# Substitutions in a minibinder against a DUF1801 protein

The surface covered by the binder is a patch of strands and loops, mixing aromatic and aliphatic side chains with polar and basic ones. It belongs to a DUF1801 domain-containing protein from Pseudomonadota, of which the sequence below may represent one domain. All structures and outcomes here were computed, and none was measured.

Target sequence: MPKPRAATIPDYIAAAPKPAQKNLRELYTILKKAAPKARETIKWSTPVFEDTRILFAFAAFKSHVNFMPTPAVLESFKKELAGYTTGKGSIQFPHDAPLPKTLIANIAKQRIKELRENDARWM

Starting binder, 69 residues: MLTEEEKESIYLFKMMVSDNEGDPQEILEEKEKEIKKTGKSVTVELNGQKYILYLNKDGELVVKLAPLQ

Predicted complex (target, then binder):
Amino acid sequence: MPKPRAATIPDYIAAAPKPAQKNLRELYTILKKAAPKARETIKWSTPVFEDTRILFAFAAFKSHVNFMPTPAVLESFKKELAGYTTGKGSIQFPHDAPLPKTLIANIAKQRIKELRENDARWM
Amino acid sequence: MLTEEEKESIYLFKMMVSDNEGDPQEILEEKEKEIKKTGKSVTVELNGQKYILYLNKDGELVVKLAPLQ
């Protein structure tokens, strides 16, 4: 019997692989502080923070957590992200390394600003 | 033309492919060819999650999360 899909971000984190849970909780705390009025939801089995549009998403994989603001925001932080593995709209954080808390908070604030000022789509 | 939700879902799917050591453009092109040849949707599994790829009313490739069974 397949497991039920998580309905909330705390349930998602609790069901994630144990090595991921510490960084998932820390990431969730940072994003919640940056976007305290955003709706928290699960879309496509993935944690999402949403205002008028999606702000950012995050997910756990076997060896890392992905944080997914937007490609445009990540380009704005390209120099600060030079030491991290990145995809087109994602940053990977290994489970066994500490999160760059200030960098994540600044990326989240920039995404929020671009939505508020320019109605920028997540995609 | 894709809707905003269709754009968001394909974007997330592409990120999941990349983070699972795949090439998203290559997989999308391959599956689109398969769908056009067979006339049937295709299921892809990533990170324990099943996705259904299909053509929307405009003939564009889109993705949705497979229903729980």

The binder's first helix lay across target W44, F61, M68 and W122, while its strands and loops reached target R5, S45 and A60.

## L to R at position 65

Against the starting design, the mutant with L to R at position 65 lost heavily on predicted affinity. In the binder's third strand, leucine had packed against target R5 and W44. The mutant could not be docked reliably, but a positive charge beside R5 was plausibly unwelcome.

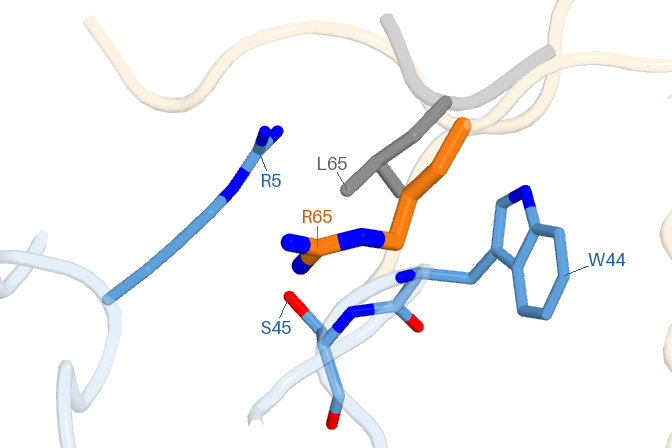
L to R at position 65, overlaid on the earlier pose, with the old side chain gray, the new one orange and target R5, W44 and S45 blue. Each close-up shows one of several predicted models, with close polar atoms joined by dashes; the text goes by what most predictions agree on, which may be fewer bonds.

## D to G at position 19 and Q to E at position 49

Together, D to G at position 19 and Q to E at position 49 brought a large predicted improvement. The helical aspartate had touched target F61 and hydrogen-bonded to N66 and Q92; glycine instead made a backbone hydrogen bond to target H64. In the second strand, glutamate preserved glutamine's hydrogen bond to target S45 and added a salt bridge with R5. Neither substitution could be credited alone, and both were carried forward.

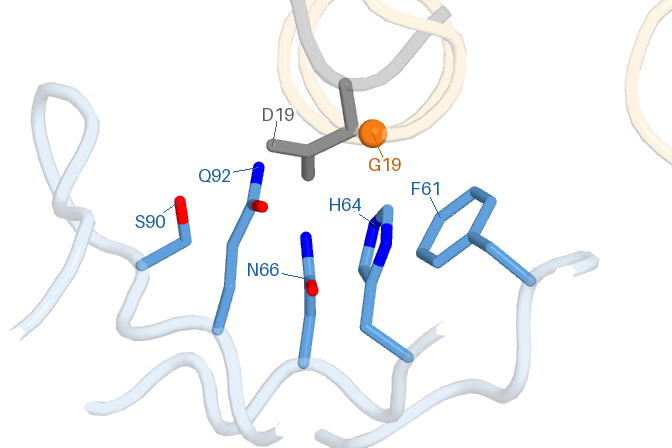
D to G at position 19, with target F61, H64, N66, S90 and Q92.

## M to L at position 15

For M to L at position 15, the computed verdict was a gain. Both helical residues packed against target M68 and G89, but leucine exchanged S90 for W122. Its branched side chain may have fitted better against the aromatic ring, and it was retained.

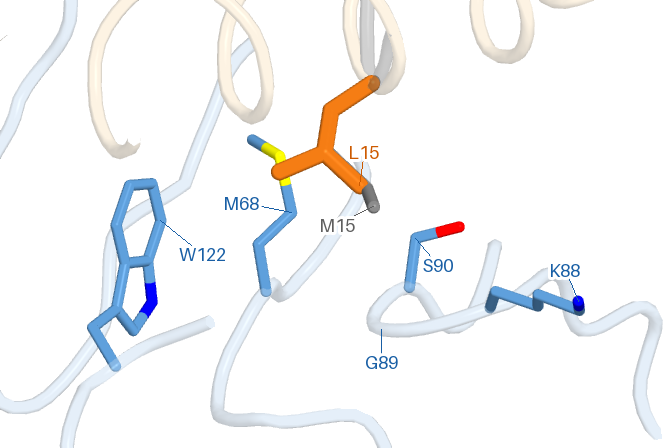
M to L at position 15, with target M68, K88, G89, S90 and W122.

## Y to V at position 11 and L to M at position 68

Combining Y to V at position 11 with L to M at position 68 probably impaired binding severely. The shorter valine kept target W122 and M123 but no longer reached P71, while methionine, in the binder's tail, added target P4 to R5. Binder E8 also left target W44 and W122. Looser helix packing was a possible cause, although the substitutions were not separated.

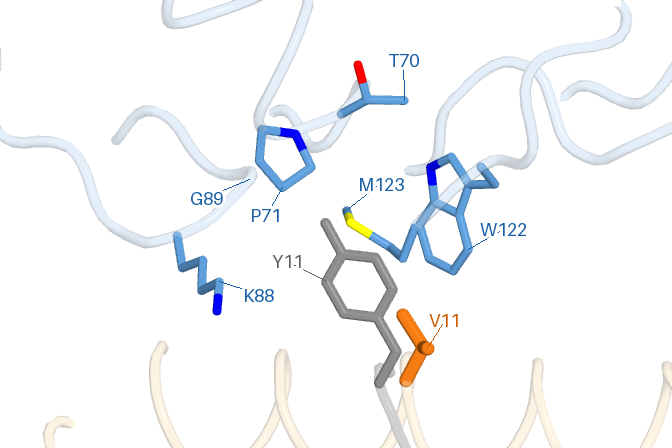
Y to V at position 11, with target T70, P71, K88, G89, W122 and M123.

## S to E at position 18

The next substitution, S to E at position 18, was predicted to leave binding about the same. Serine had only grazed target Q92, and glutamate also brushed the stretch from G87 to S90 without forming a firm contact. Serine was kept at this apparently peripheral helix position.

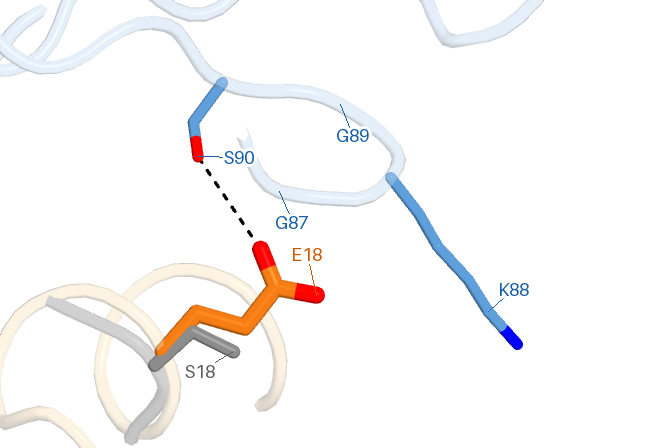
S to E at position 18, with target G87, K88, G89 and S90.

## M to D at position 16

Against the best design so far, M to D at position 16 lost greatly on predicted affinity. Methionine had extended from the helix onto target F61 and M68, whereas the mutant yielded no dependable pose. A short, charged side chain would be expected to suit these nonpolar neighbours poorly.

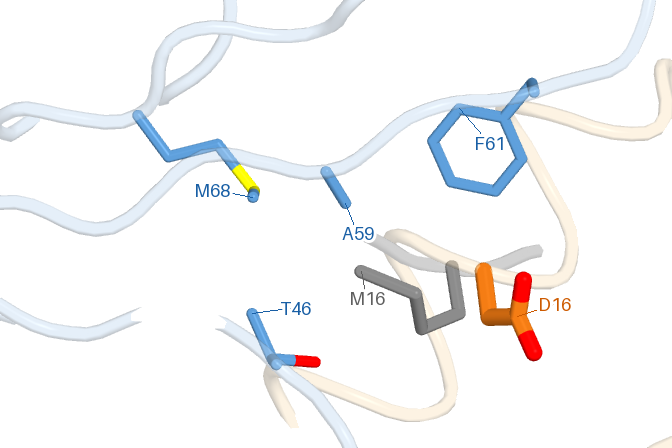
M to D at position 16, with target T46, A59, F61 and M68.

## E to K at position 4 and S to T at position 9

Pairing E to K at position 4 with S to T at position 9 caused a large predicted impairment. Early in the helix, salt bridges with target R53 and R121 gave way to a like charge near R53. Threonine still touched target W44 and added a hydrogen bond to it, but binder E8 and Y11 lost packing. Charge reversal seemed the likelier cause, though it was not tested alone.

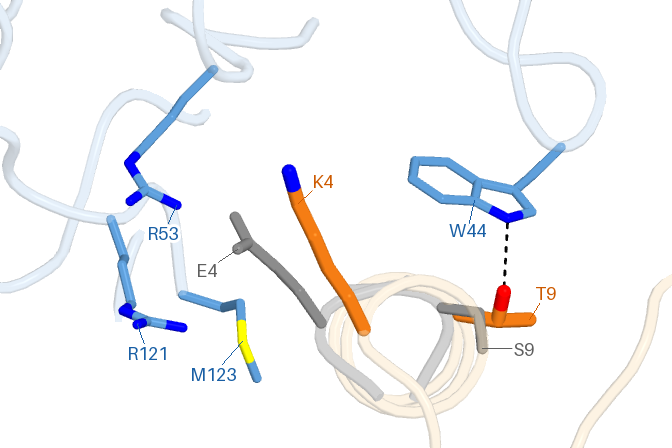
E to K at position 4 and S to T at position 9, with target W44, R53, R121 and M123.

## E to A at position 5 and E to L at position 49

With E to A at position 5 and E to L at position 49, the computed result was a loss. Helical position 5 only skimmed target W44 in either form. Leucine at 49 still packed against target S45 but forfeited the hydrogen bond and the salt bridge with R5, which may account for the decline.

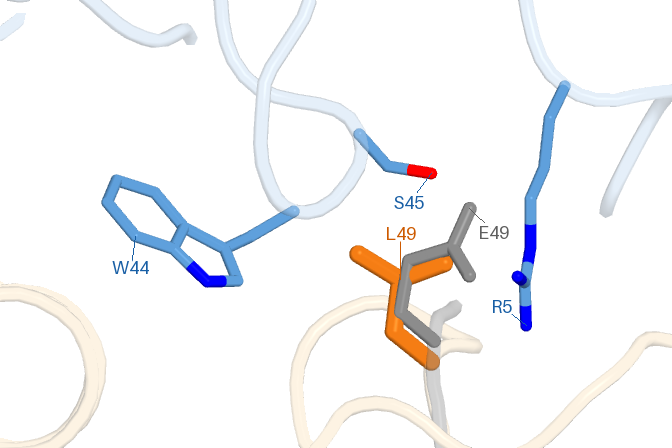
E to L at position 49, with target R5, W44 and S45.

## Y to W at position 11

Substituting Y to W at position 11 probably made little difference to binding. Tryptophan maintained tyrosine's packing against target P71, W122 and M123 and extended to K88 and G89. Either aromatic ring seemed sufficient, and tyrosine stayed.

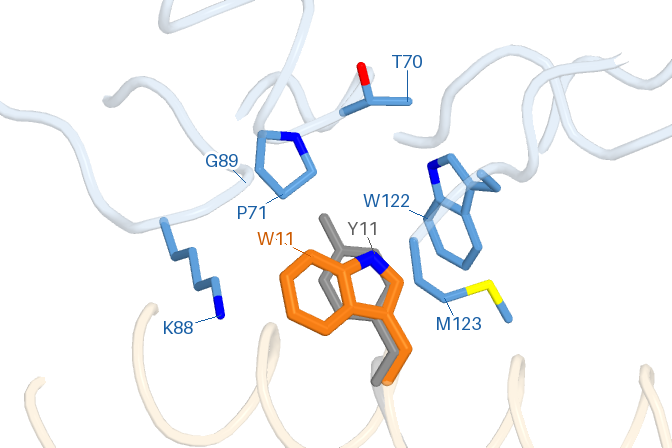
Y to W at position 11, with target T70, P71, K88, G89, W122 and M123.

## L to V at position 46

In the first strand, L to V at position 46 was predicted to improve binding and was carried forward. Neither residue touched the target consistently. Elsewhere, binder M16 gained target A59, and binder E49 lost packing against target R5 while keeping its salt bridge. The contacts offered no clear explanation.

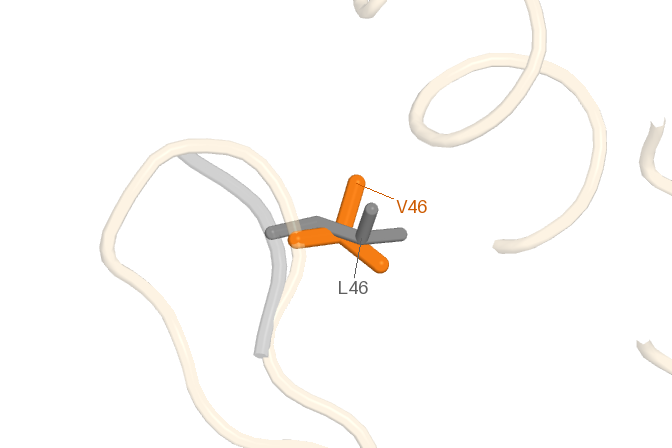
L to V at position 46, with no target residue close enough to be drawn.

## E to R at position 8

The mutant carrying E to R at position 8 fell behind the best design so far in predicted affinity. Glutamate had packed against target W44, I54 and W122; arginine kept only W44 and added M123. Binder E4 also lost its salt bridge with target R53, suggesting that the longer, positive side chain unsettled this end of the helix.

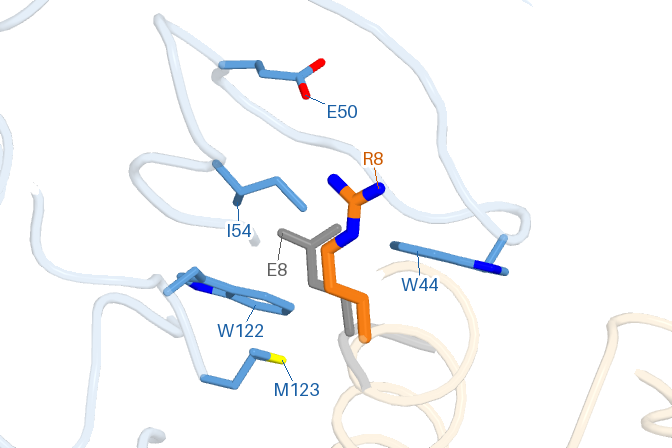
E to R at position 8, with target W44, E50, I54, W122 and M123.

## G to E at position 19

The effect of G to E at position 19 was a probable impairment. Glutamate packed against target F61 and H64 and hydrogen-bonded to H64 and N66, where glycine had offered only its backbone. However, binder Y11 lost target P71, L15 lost G89, and E4 lost its salt bridge with R121. Accommodating a side chain may have shifted the helix.

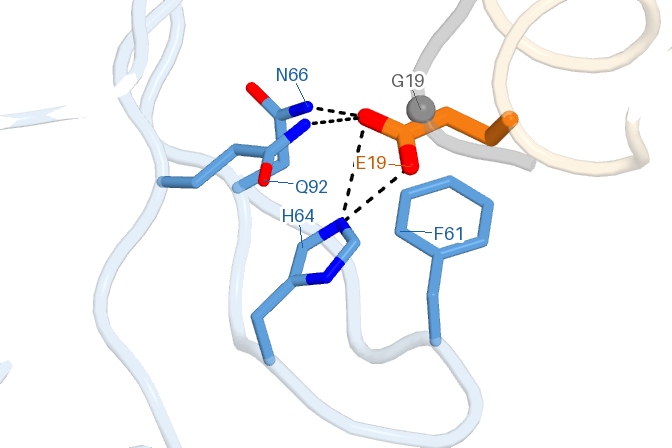
G to E at position 19, with target F61, H64, N66 and Q92.

## M to F at position 16

For M to F at position 16, the computed verdict was a large loss. Phenylalanine retained target A59, F61 and M68 and added T46, but binder Y11, L15 and G19 lost their respective contacts with target P71, W122 and H64. Since aspartate had also fared badly, the site seemed to need a side chain both nonpolar and flexible.

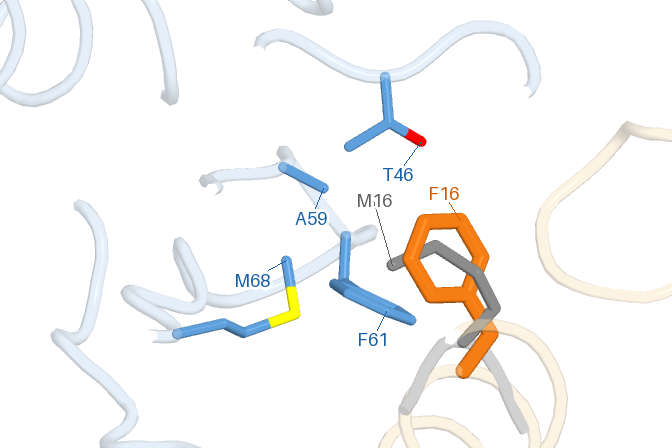
M to F at position 16, with target T46, A59, F61 and M68.

## L to F at position 12 and L to P at position 65

Introducing L to F at position 12 with L to P at position 65 probably weakened binding greatly. In the helix, phenylalanine touched target W44, T46 and W122 as leucine had, though binder E8 lost W122. Proline kept target W44 but lost R5 and S45. Lacking a backbone NH, it may also have distorted the strand, but its share of the loss remained unresolved.

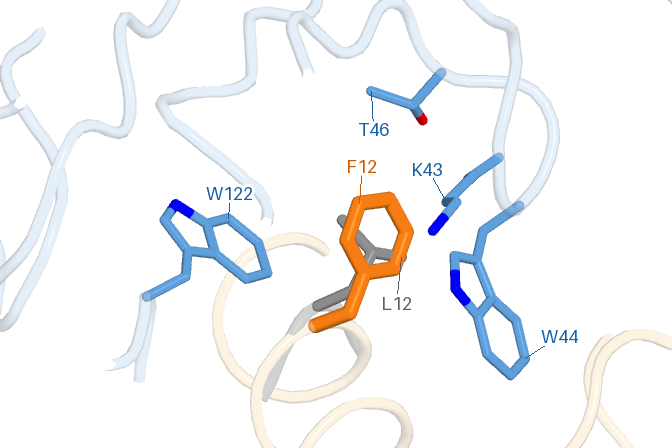
L to F at position 12, with target K43, W44, T46 and W122.

## E to L at position 4 and Y to L at position 51

Taken together, E to L at position 4 and Y to L at position 51 were predicted to worsen binding sharply. Position 4 lost its salt bridges and all steady target contact. In the second strand, leucine packed against target W44, which tyrosine had scarcely met, while binder E8 lost target W44, I54 and W122. Either substitution could have disturbed the helix.

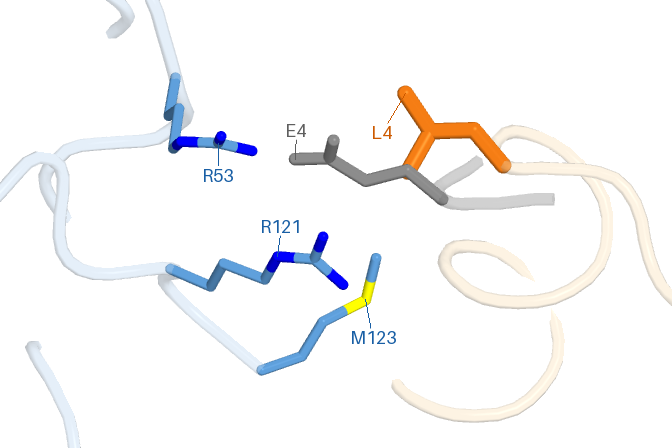
E to L at position 4, with target R53, R121 and M123.

## L to Q at position 12

Against the best design so far, L to Q at position 12 roughly tied on predicted affinity. Glutamine still packed against target W44 and W122, and replaced packing on T46 with a hydrogen bond that may have compensated for its polarity. Leucine was kept.

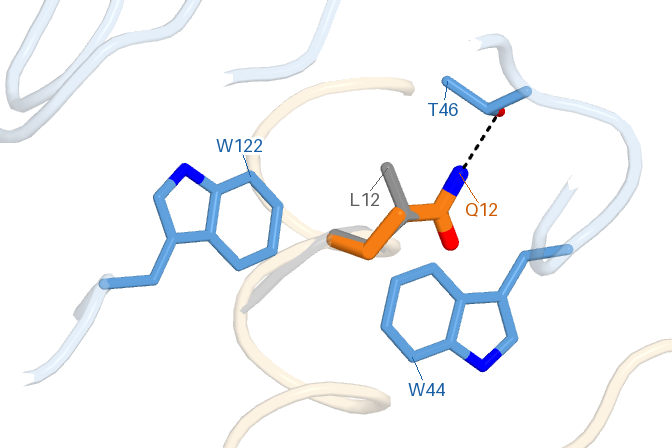
L to Q at position 12, with target W44, T46 and W122.

## The final design

The best design overall carried M to L at position 15, D to G at position 19, L to V at position 46 and Q to E at position 49. Its interface was confidently modelled, and its predicted binding was far better than at the start.

Final sequence: MLTEEEKESIYLFKLMVSGNEGDPQEILEEKEKEIKKTGKSVTVEVNGEKYILYLNKDGELVVKLAPLQ

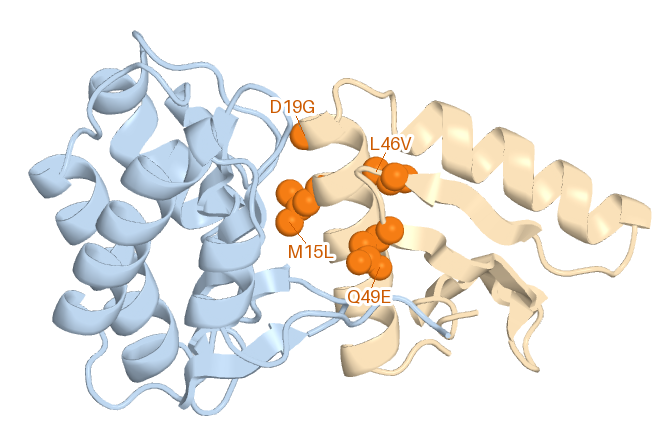
The final complex, with the target pale blue, the binder pale orange and side chains that differ from the start as orange spheres.

## What the target wants from a binder

The predictions favored a closely seated helix, with an aromatic residue at binder position 11 against target P71, W122 and M123, leucine at 15 against M68 and W122, methionine at 16 against F61 and M68, and glycine at 19 beside H64. Position 12 accepted leucine or glutamine, and position 18 serine or glutamate.

Around this core, they favored glutamate at binder position 8 against target W44, I54 and W122, leucine at 65 against R5 and W44, and valine at 46, away from direct contact. Glutamates at 4 and 49 complemented the target's arginines, although that evidence came from paired substitutions.

The substitutions to avoid, by these predictions, were arginine at 8 or 65, aspartate or phenylalanine at 16, and glutamate at 19, with lysine at 4 and proline at 65 also suspect. Added local contacts did not appear to pay when the rest of the helix lost its packing.